# Nanobody substitutions against a PemK-like protein

The target is a PemK-like protein from Methanoregulaceae.

Target sequence: MSRYRKGDVILARIRISERGMAKIRPAVVIATLGEDLLLYPISHTPSWDQASVPLSLNDFIEGGLDILDDSHILTGQAVKISMSEVLGKKGRLSGPAMEILPTLTGP

Starting nanobody, numbered sequentially along its chain: EVQLVESGGGLVQPGRSLTLSCAASGFLLSSSVAGWYRQAPGKQRELVAAIFDEQTFYADSVKGRFTISRDNAKNSIYLQMNSLRPEDTALYYCAAYDLTTDLDYWGQGTQVTVSS

Co-folded model of the target and the binder:
Amino acid sequence: MSRYRKGDVILARIRISERGMAKIRPAVVIATLGEDLLLYPISHTPSWDQASVPLSLNDFIEGGLDILDDSHILTGQAVKISMSEVLGKKGRLSGPAMEILPTLTGP
Amino acid sequence: EVQLVESGGGLVQPGRSLTLSCAASGFLLSSSVAGWYRQAPGKQRELVAAIFDEQTFYADSVKGRFTISRDNAKNSIYLQMNSLRPEDTALYYCAAYDLTTDLDYWGQGTQVTVSS
């Protein structure tokens, strides 16, 4: 059974762009793929050319970080990481919050 | 004024230990993802260890040898580096990522050289 599942919000080492530095960032788990996770990063400063979905603390069914209120799920910036890159779980989004996110079928 | 100040770097022989310290001012490290990065000549800066709340992360190359810790009363983090190897030679940076602003704060770096 995977330690992390679709809908979890985690902190993990994530590289958003190929040339950017990998650093610990918040993200939503979209899918589990064996020992890997497919994620959307979370940021207060959405990219001007990337799709995003607003996120508030009301979208959490478990936990959450107060500092993630008024943030955005960066749905145009899906990343795949190994579970070994995860620092820890910080919460879980509600079913309704997850339903408005795009479904990914690959990398 | 936001500031991160590292100390504790130096020249050590392989197999020895060293403790790095980083003191923050102008913000609380406990509200940030705080950590240590390193950059060797000709290489990209890489995350070595990070801490948020009581959760920690270590790069595979340092697991079991390095330990990050935080002292909230001193607004500081530390990196205990044991069993040092020549490949640990790098400029070590303290960094904090403020989750509320998405801003990174960086120290100036402290040099660690592991050599005979």

All structures and outcomes are computed rather than measured, each effect coming from a comparison of modelled interfaces.

## CDR3 and the CDR2 patch

Trial 1: What does T100R do in the binder's CDR3?

Result: Predicted binding is stronger. Threonine rests against target I67, and arginine keeps that contact. Elsewhere, binder Y97 settles against target K23, while binder D102 stops packing against target H44. The benefit may come from a small adjustment of the loop, though the contacts do not single out a cause. T100R is carried forward.

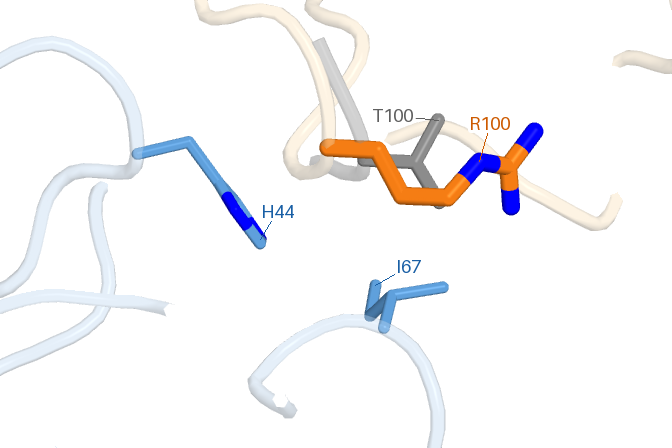
T100R near target H44 and I67, with the old side chain in gray, the new one in orange and target residues in blue. These views use one predicted model apiece and draw its polar contacts as dashes; the description keeps to bonds found in a majority of the models.

Trial 2: How does the binder fare with F57H in CDR2?

Result: It is far less likely to bind, by the model, than the best design so far. Binder F57 lies against target I24, E85 and L87, whereas the histidine variant cannot be placed reliably on the target. Histidine keeps a ring but is smaller and more polar, which probably suits the greasy side chains of I24 and L87 poorly. F57 stays.

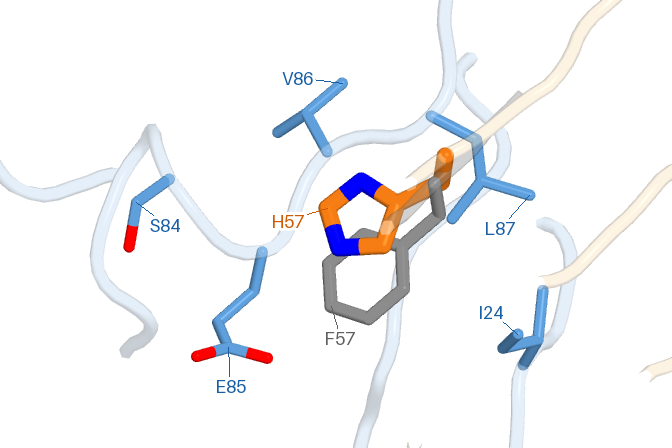
F57H with target I24, E85, L87 and their neighbours.

Trial 3: What follows from D104L in CDR3?

Result: The substitution is predicted to be severely damaging. Binder D104 touches target K23 and forms a salt bridge with it. Leucine has a similar branched shape but no charge, and the model finds no dependable arrangement for the complex. The likely inference is that pairing with this lysine helps anchor CDR3. D104 is retained.

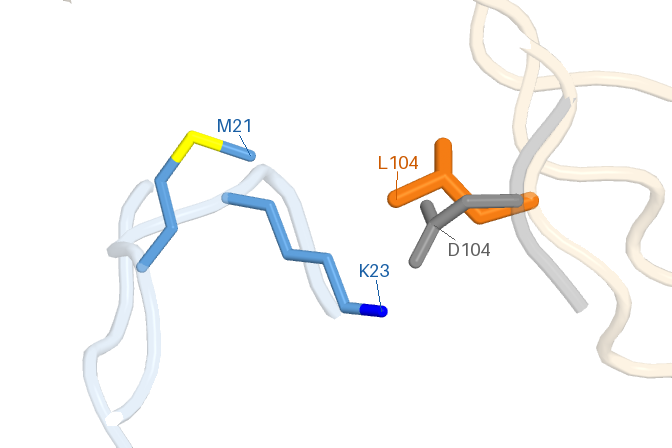
D104L laid onto the earlier design's pose, beside target M21 and K23.

Trial 4: What is the effect of Y97D, also in CDR3?

Result: Predicted binding is about the same. Binder Y97 leans on target K23, while aspartate only grazes target K23 and I24. The ring's contact therefore seems dispensable, and the new negative charge forms no salt bridge despite the nearby lysine. The design keeps Y97.

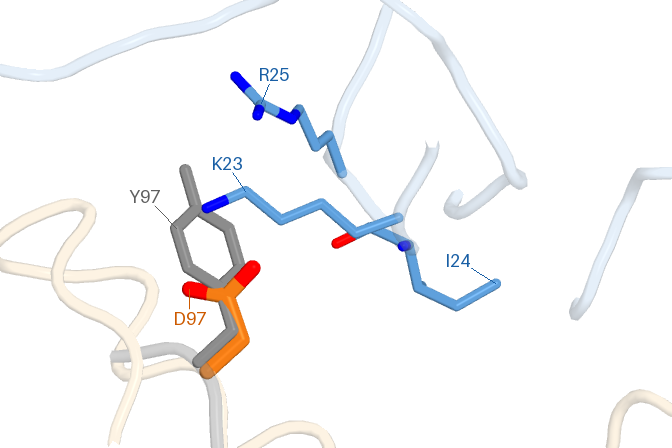
Y97D beside target K23, I24 and R25.

Trial 5: What happens with F57V?

Result: Predicted binding is much weaker. Phenylalanine covers target I24, E85 and L87, but with valine the nanobody's placement becomes uncertain. Valine is hydrophobic, so that property alone appears insufficient; it may be too short to reach across the patch. F57 remains.

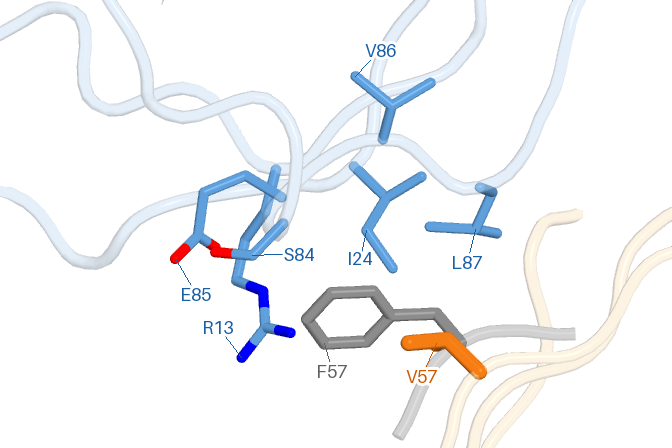
F57V with target R13, I24 and the stretch from S84 to L87.

Trial 6: How does D102E affect the design?

Result: The variant is more likely to bind, by the model. Binder D102 hydrogen-bonds to target S43 and T45 and to the backbone of H44 and T45. Glutamate keeps the bonds to S43 and the H44 backbone and also packs against S43. Meanwhile, binder L99 trades contact with target P26 for target L11. The extra methylene plausibly lets the acid reach this polar site while the loop sits more comfortably. D102E joins T100R in the best design so far.

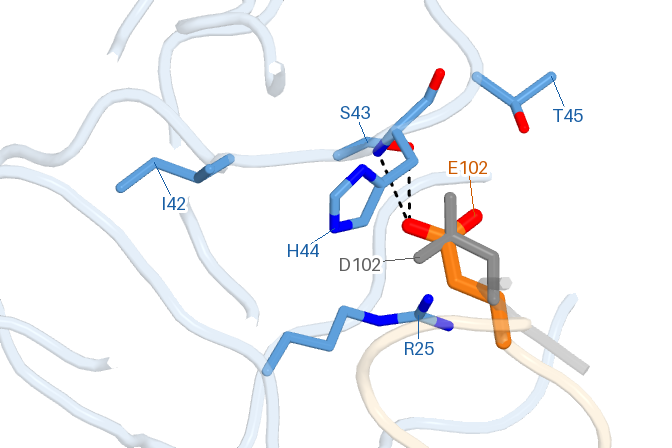
D102E among target R25, I42, S43, H44 and T45.

## Across the three binding loops

Trial 7: What does S30R do in CDR1?

Result: It is predicted to be tolerated, with no clear gain. Neither serine nor arginine makes a lasting contact with the target, so the added charge apparently has nothing to pair with. S30 stays.

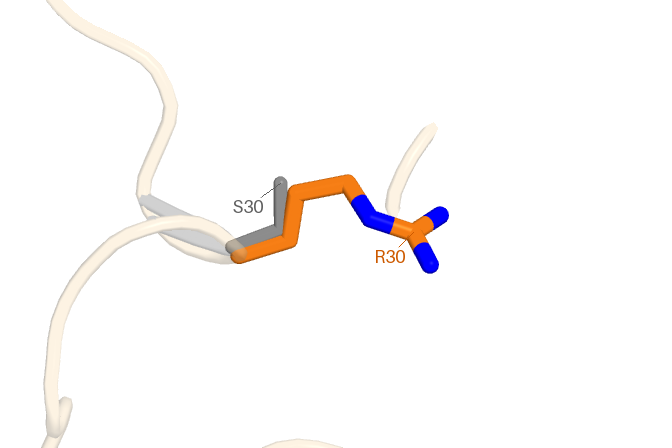
S30R, with no target residue close enough to be drawn.

Trial 8: How does F57I compare with the best design so far?

Result: The two are about equally likely to bind, by the model. Binder F57 here contacts target R13, I24, E85 and L87. Isoleucine holds on to E85 and L87 only, and binder L47 also loses its contact with target I24. Set beside histidine and valine, this suggests that the position needs enough hydrophobic bulk to reach L87 and its surroundings, and that an aromatic ring is optional. F57I is not carried forward.

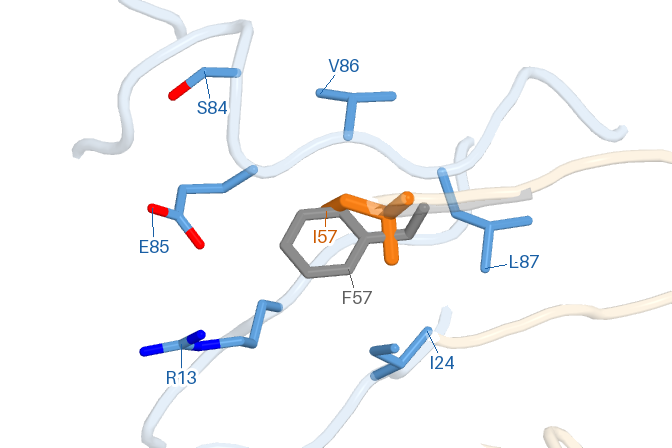
F57I near target R13, I24, E85 and L87.

Trial 9: What comes of E102K in CDR3?

Result: Predicted binding is far weaker. Binder E102 hydrogen-bonds to target S43 and the H44 backbone, while the lysine variant yields no trustworthy pose. A carboxylate accepts hydrogen bonds from hydroxyls and backbone NH groups. Lysine reverses the charge and can only donate such bonds, which probably makes it a poor match for the site. E102 is kept.

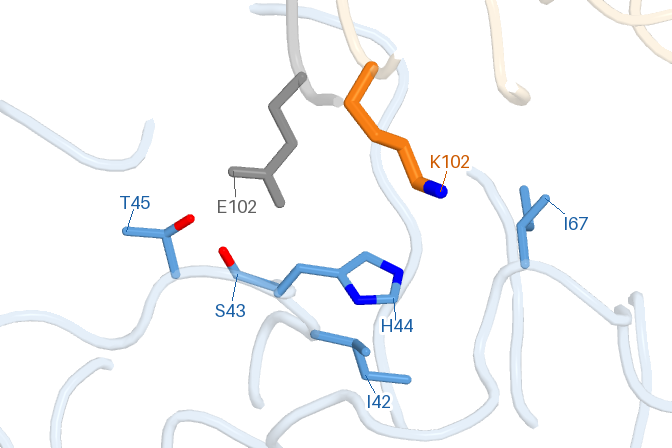
E102K laid onto the earlier design's pose, with target I42, S43, H44, T45 and I67.

Trial 10: How does the design respond to L99Q in the same loop?

Result: The change is predicted to be highly damaging. Binder L99 nestles against target L11 and I67, both hydrophobic. With glutamine, the nanobody adopts a different pose in which residue 99 merely brushes target K6. A polar amide is costly to bury against nonpolar side chains, so the leucine seems to help hold the original orientation. L99 stays.

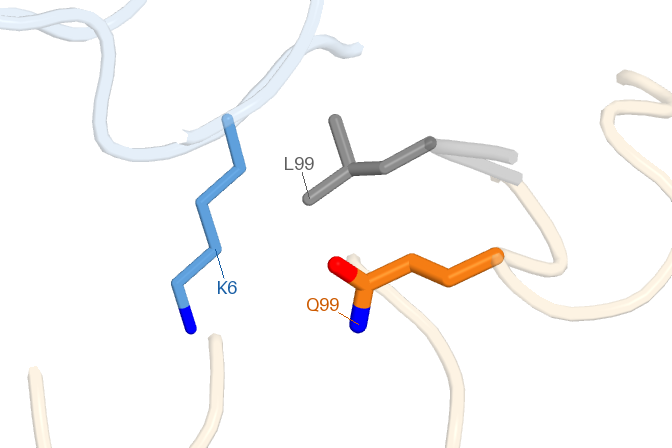
L99Q near target K6, with the old binder laid onto the new pose.

Trial 11: What is the effect of S32Y in CDR1?

Result: This substitution is predicted to be advantageous. Neither serine nor tyrosine touches the target consistently, and the new contacts appear elsewhere. Binder L47 gains a backbone hydrogen bond with target R13, binder A50 meets target I24, and binder D60 hydrogen-bonds to target S84. Tyrosine may alter how the nanobody is seated, but its own contacts do not explain the gain. S32Y is carried forward with T100R and D102E.

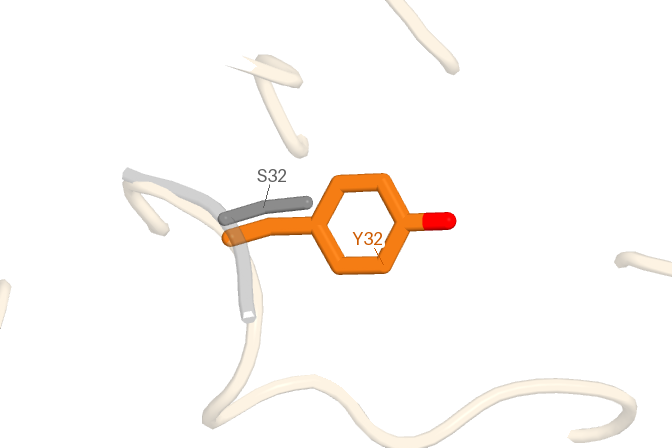
S32Y, with no target residue near enough to appear.

Trial 12: What does S30R do now that Y32 is present?

Result: Predicted binding is essentially unchanged. Binder position 30 still has no stable partner on the target with either side chain. Binder R100, which touches target H44 in the best design so far, loses that contact at no evident cost. S30 is again retained.

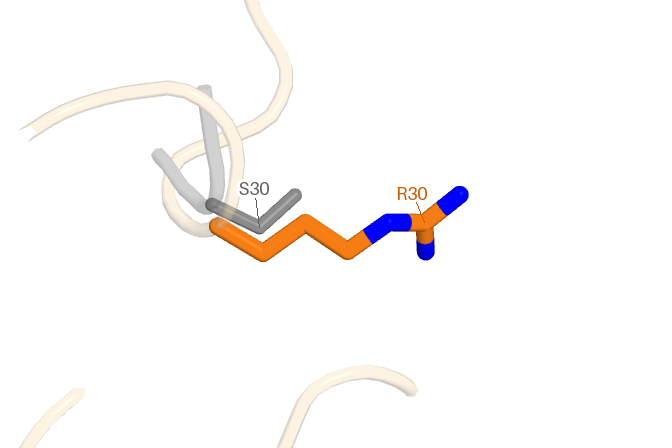
S30R in the Y32 design, with no target residue within drawing range.

## CDR3 and the rim of CDR2

Trial 13: How does R100K fare?

Result: The exchange is predicted to be tolerated, without an advantage. Lysine lies against target H44 and I67 just as arginine does. Both have a long carbon chain ending in a positive charge, so arginine's particular head group seems unnecessary. R100 stays.

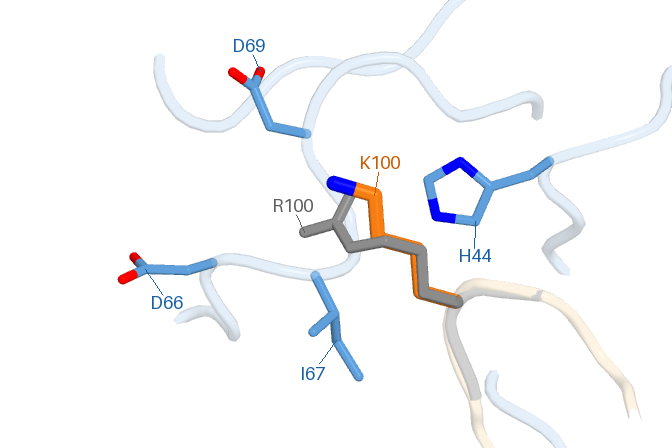
R100K with target H44, D66, I67 and D69.

Trial 14: What happens with T56Q in CDR2?

Result: By the model, the variant is about as likely to bind as before. Binder T56 only skims target V86 and L87, and glutamine makes similarly faint contact with L87. The longer polar side chain appears to find no useful partner. T56 is kept.

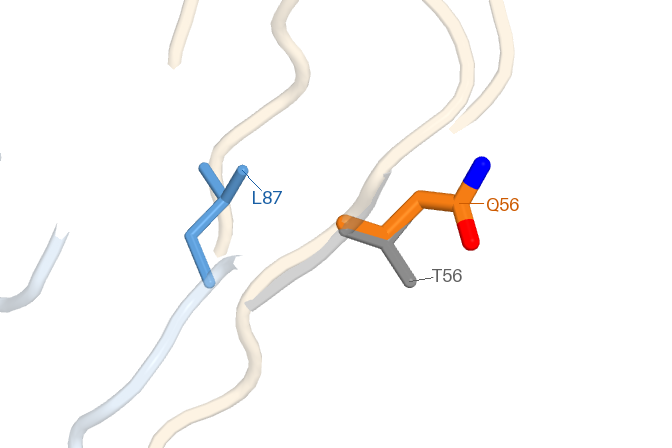
T56Q beside target L87.

Trial 15: What does E102D, a return to the starting residue, do in this design?

Result: Predicted binding is weaker. Binder E102 here packs against target S43 and hydrogen-bonds to S43, T45 and the H44 backbone. Aspartate loses these contacts and only grazes target K23 and R25. A new backbone hydrogen bond between binder R100 and target H44 evidently does not compensate. Aspartate does reach the site in an earlier design, but both comparisons favor glutamate, perhaps because its length makes the reach easier. E102 remains.

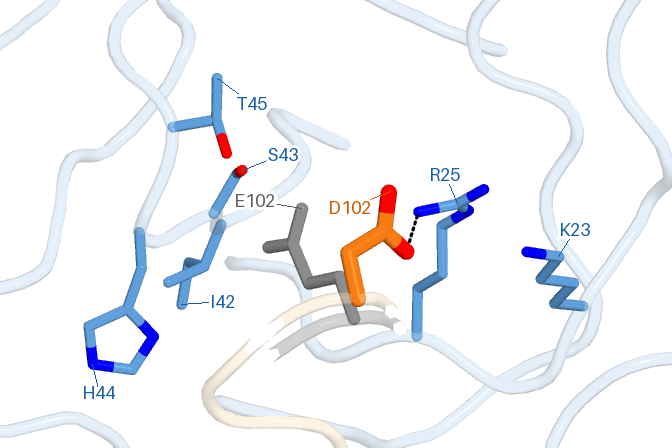
E102D with target K23, R25 and the stretch from I42 to T45.

Trial 16: What follows from T56R?

Result: The substitution is predicted to be neutral. Threonine's glancing contact with target V86 and L87 gives way to an equally marginal one between arginine and L87. Together with T56Q, this suggests that binder position 56 contributes little, even though it adjoins the sensitive F57. T56 stays.

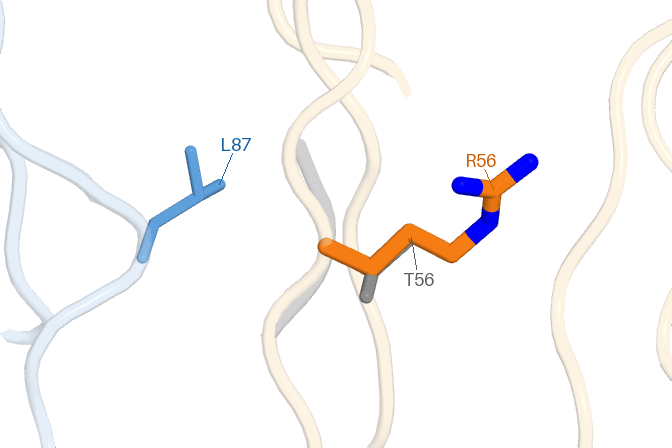
T56R next to target L87.

Trial 17: How does Y97N in CDR3 affect the design?

Result: Predicted binding stays about level. Tyrosine's packing against target K23 dwindles to a light touch with asparagine, while binder E102 gains a backbone hydrogen bond with K23. As with Y97D, the ring appears to be expendable. Y97N is not adopted.

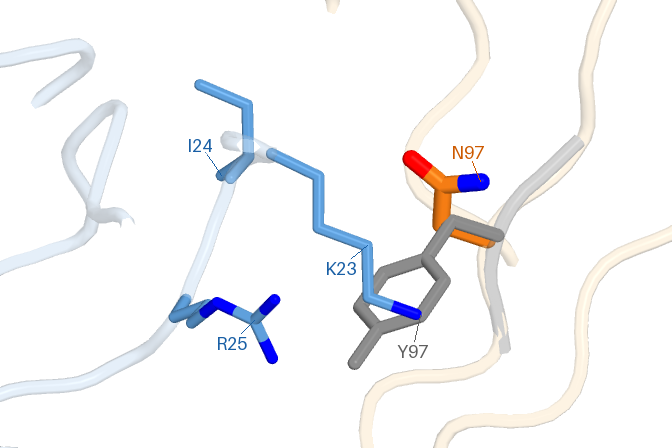
Y97N near target K23, I24 and R25.

## The whole interface

The best design overall is S32Y + T100R + D102E. It is far more likely to bind, by the model, than the starting nanobody, and its interface is predicted with confidence.

Final sequence: EVQLVESGGGLVQPGRSLTLSCAASGFLLSSYVAGWYRQAPGKQRELVAAIFDEQTFYADSVKGRFTISRDNAKNSIYLQMNSLRPEDTALYYCAAYDLRTELDYWGQGTQVTVSS

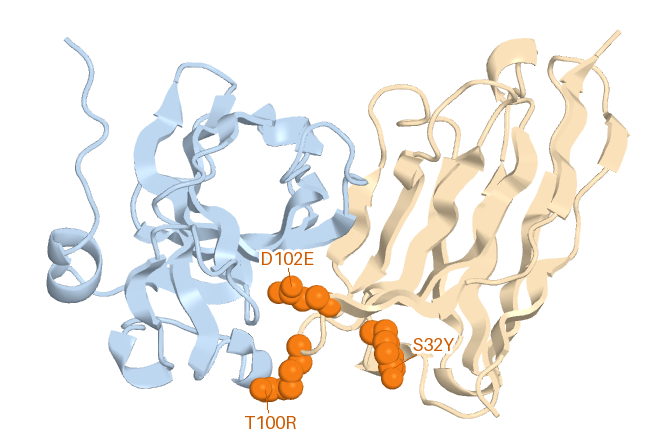
The final complex, with the target in pale blue, the binder in pale orange and the side chains that differ from the start as orange spheres.

What does this target want from a binder?

The predictions favor hydrophobic anchors combined with well-placed acids. Binder position 57 suits a sizeable nonpolar side chain, phenylalanine or isoleucine, against target E85 and L87. Position 99 suits leucine against target L11 and I67. Glutamate is preferred at binder position 102, where it hydrogen-bonds to target S43, T45 and the H44 backbone, and aspartate at position 104 pairs with target K23.

The model also favors a long side chain, arginine or lysine, at binder position 100 beside target H44 and I67, and tyrosine at position 32, whose benefit seems indirect. Binder positions 30, 56 and 97 accept the substitutions tried without improving.

Other modelled contacts are untested by substitution. Binder Y37, R45 and W106 surround target M21, and binder V33, L47 and A50 cover target I24. Binder F52 lies against target L11, L65, L87 and K90, with binder D53 and Q55 making polar contacts to that lysine.

In the binder, the predictions argue against a small or polar residue at 57, a polar one at 99, a shorter acid or especially a positive charge at 102, and a hydrophobic replacement for the acid at 104.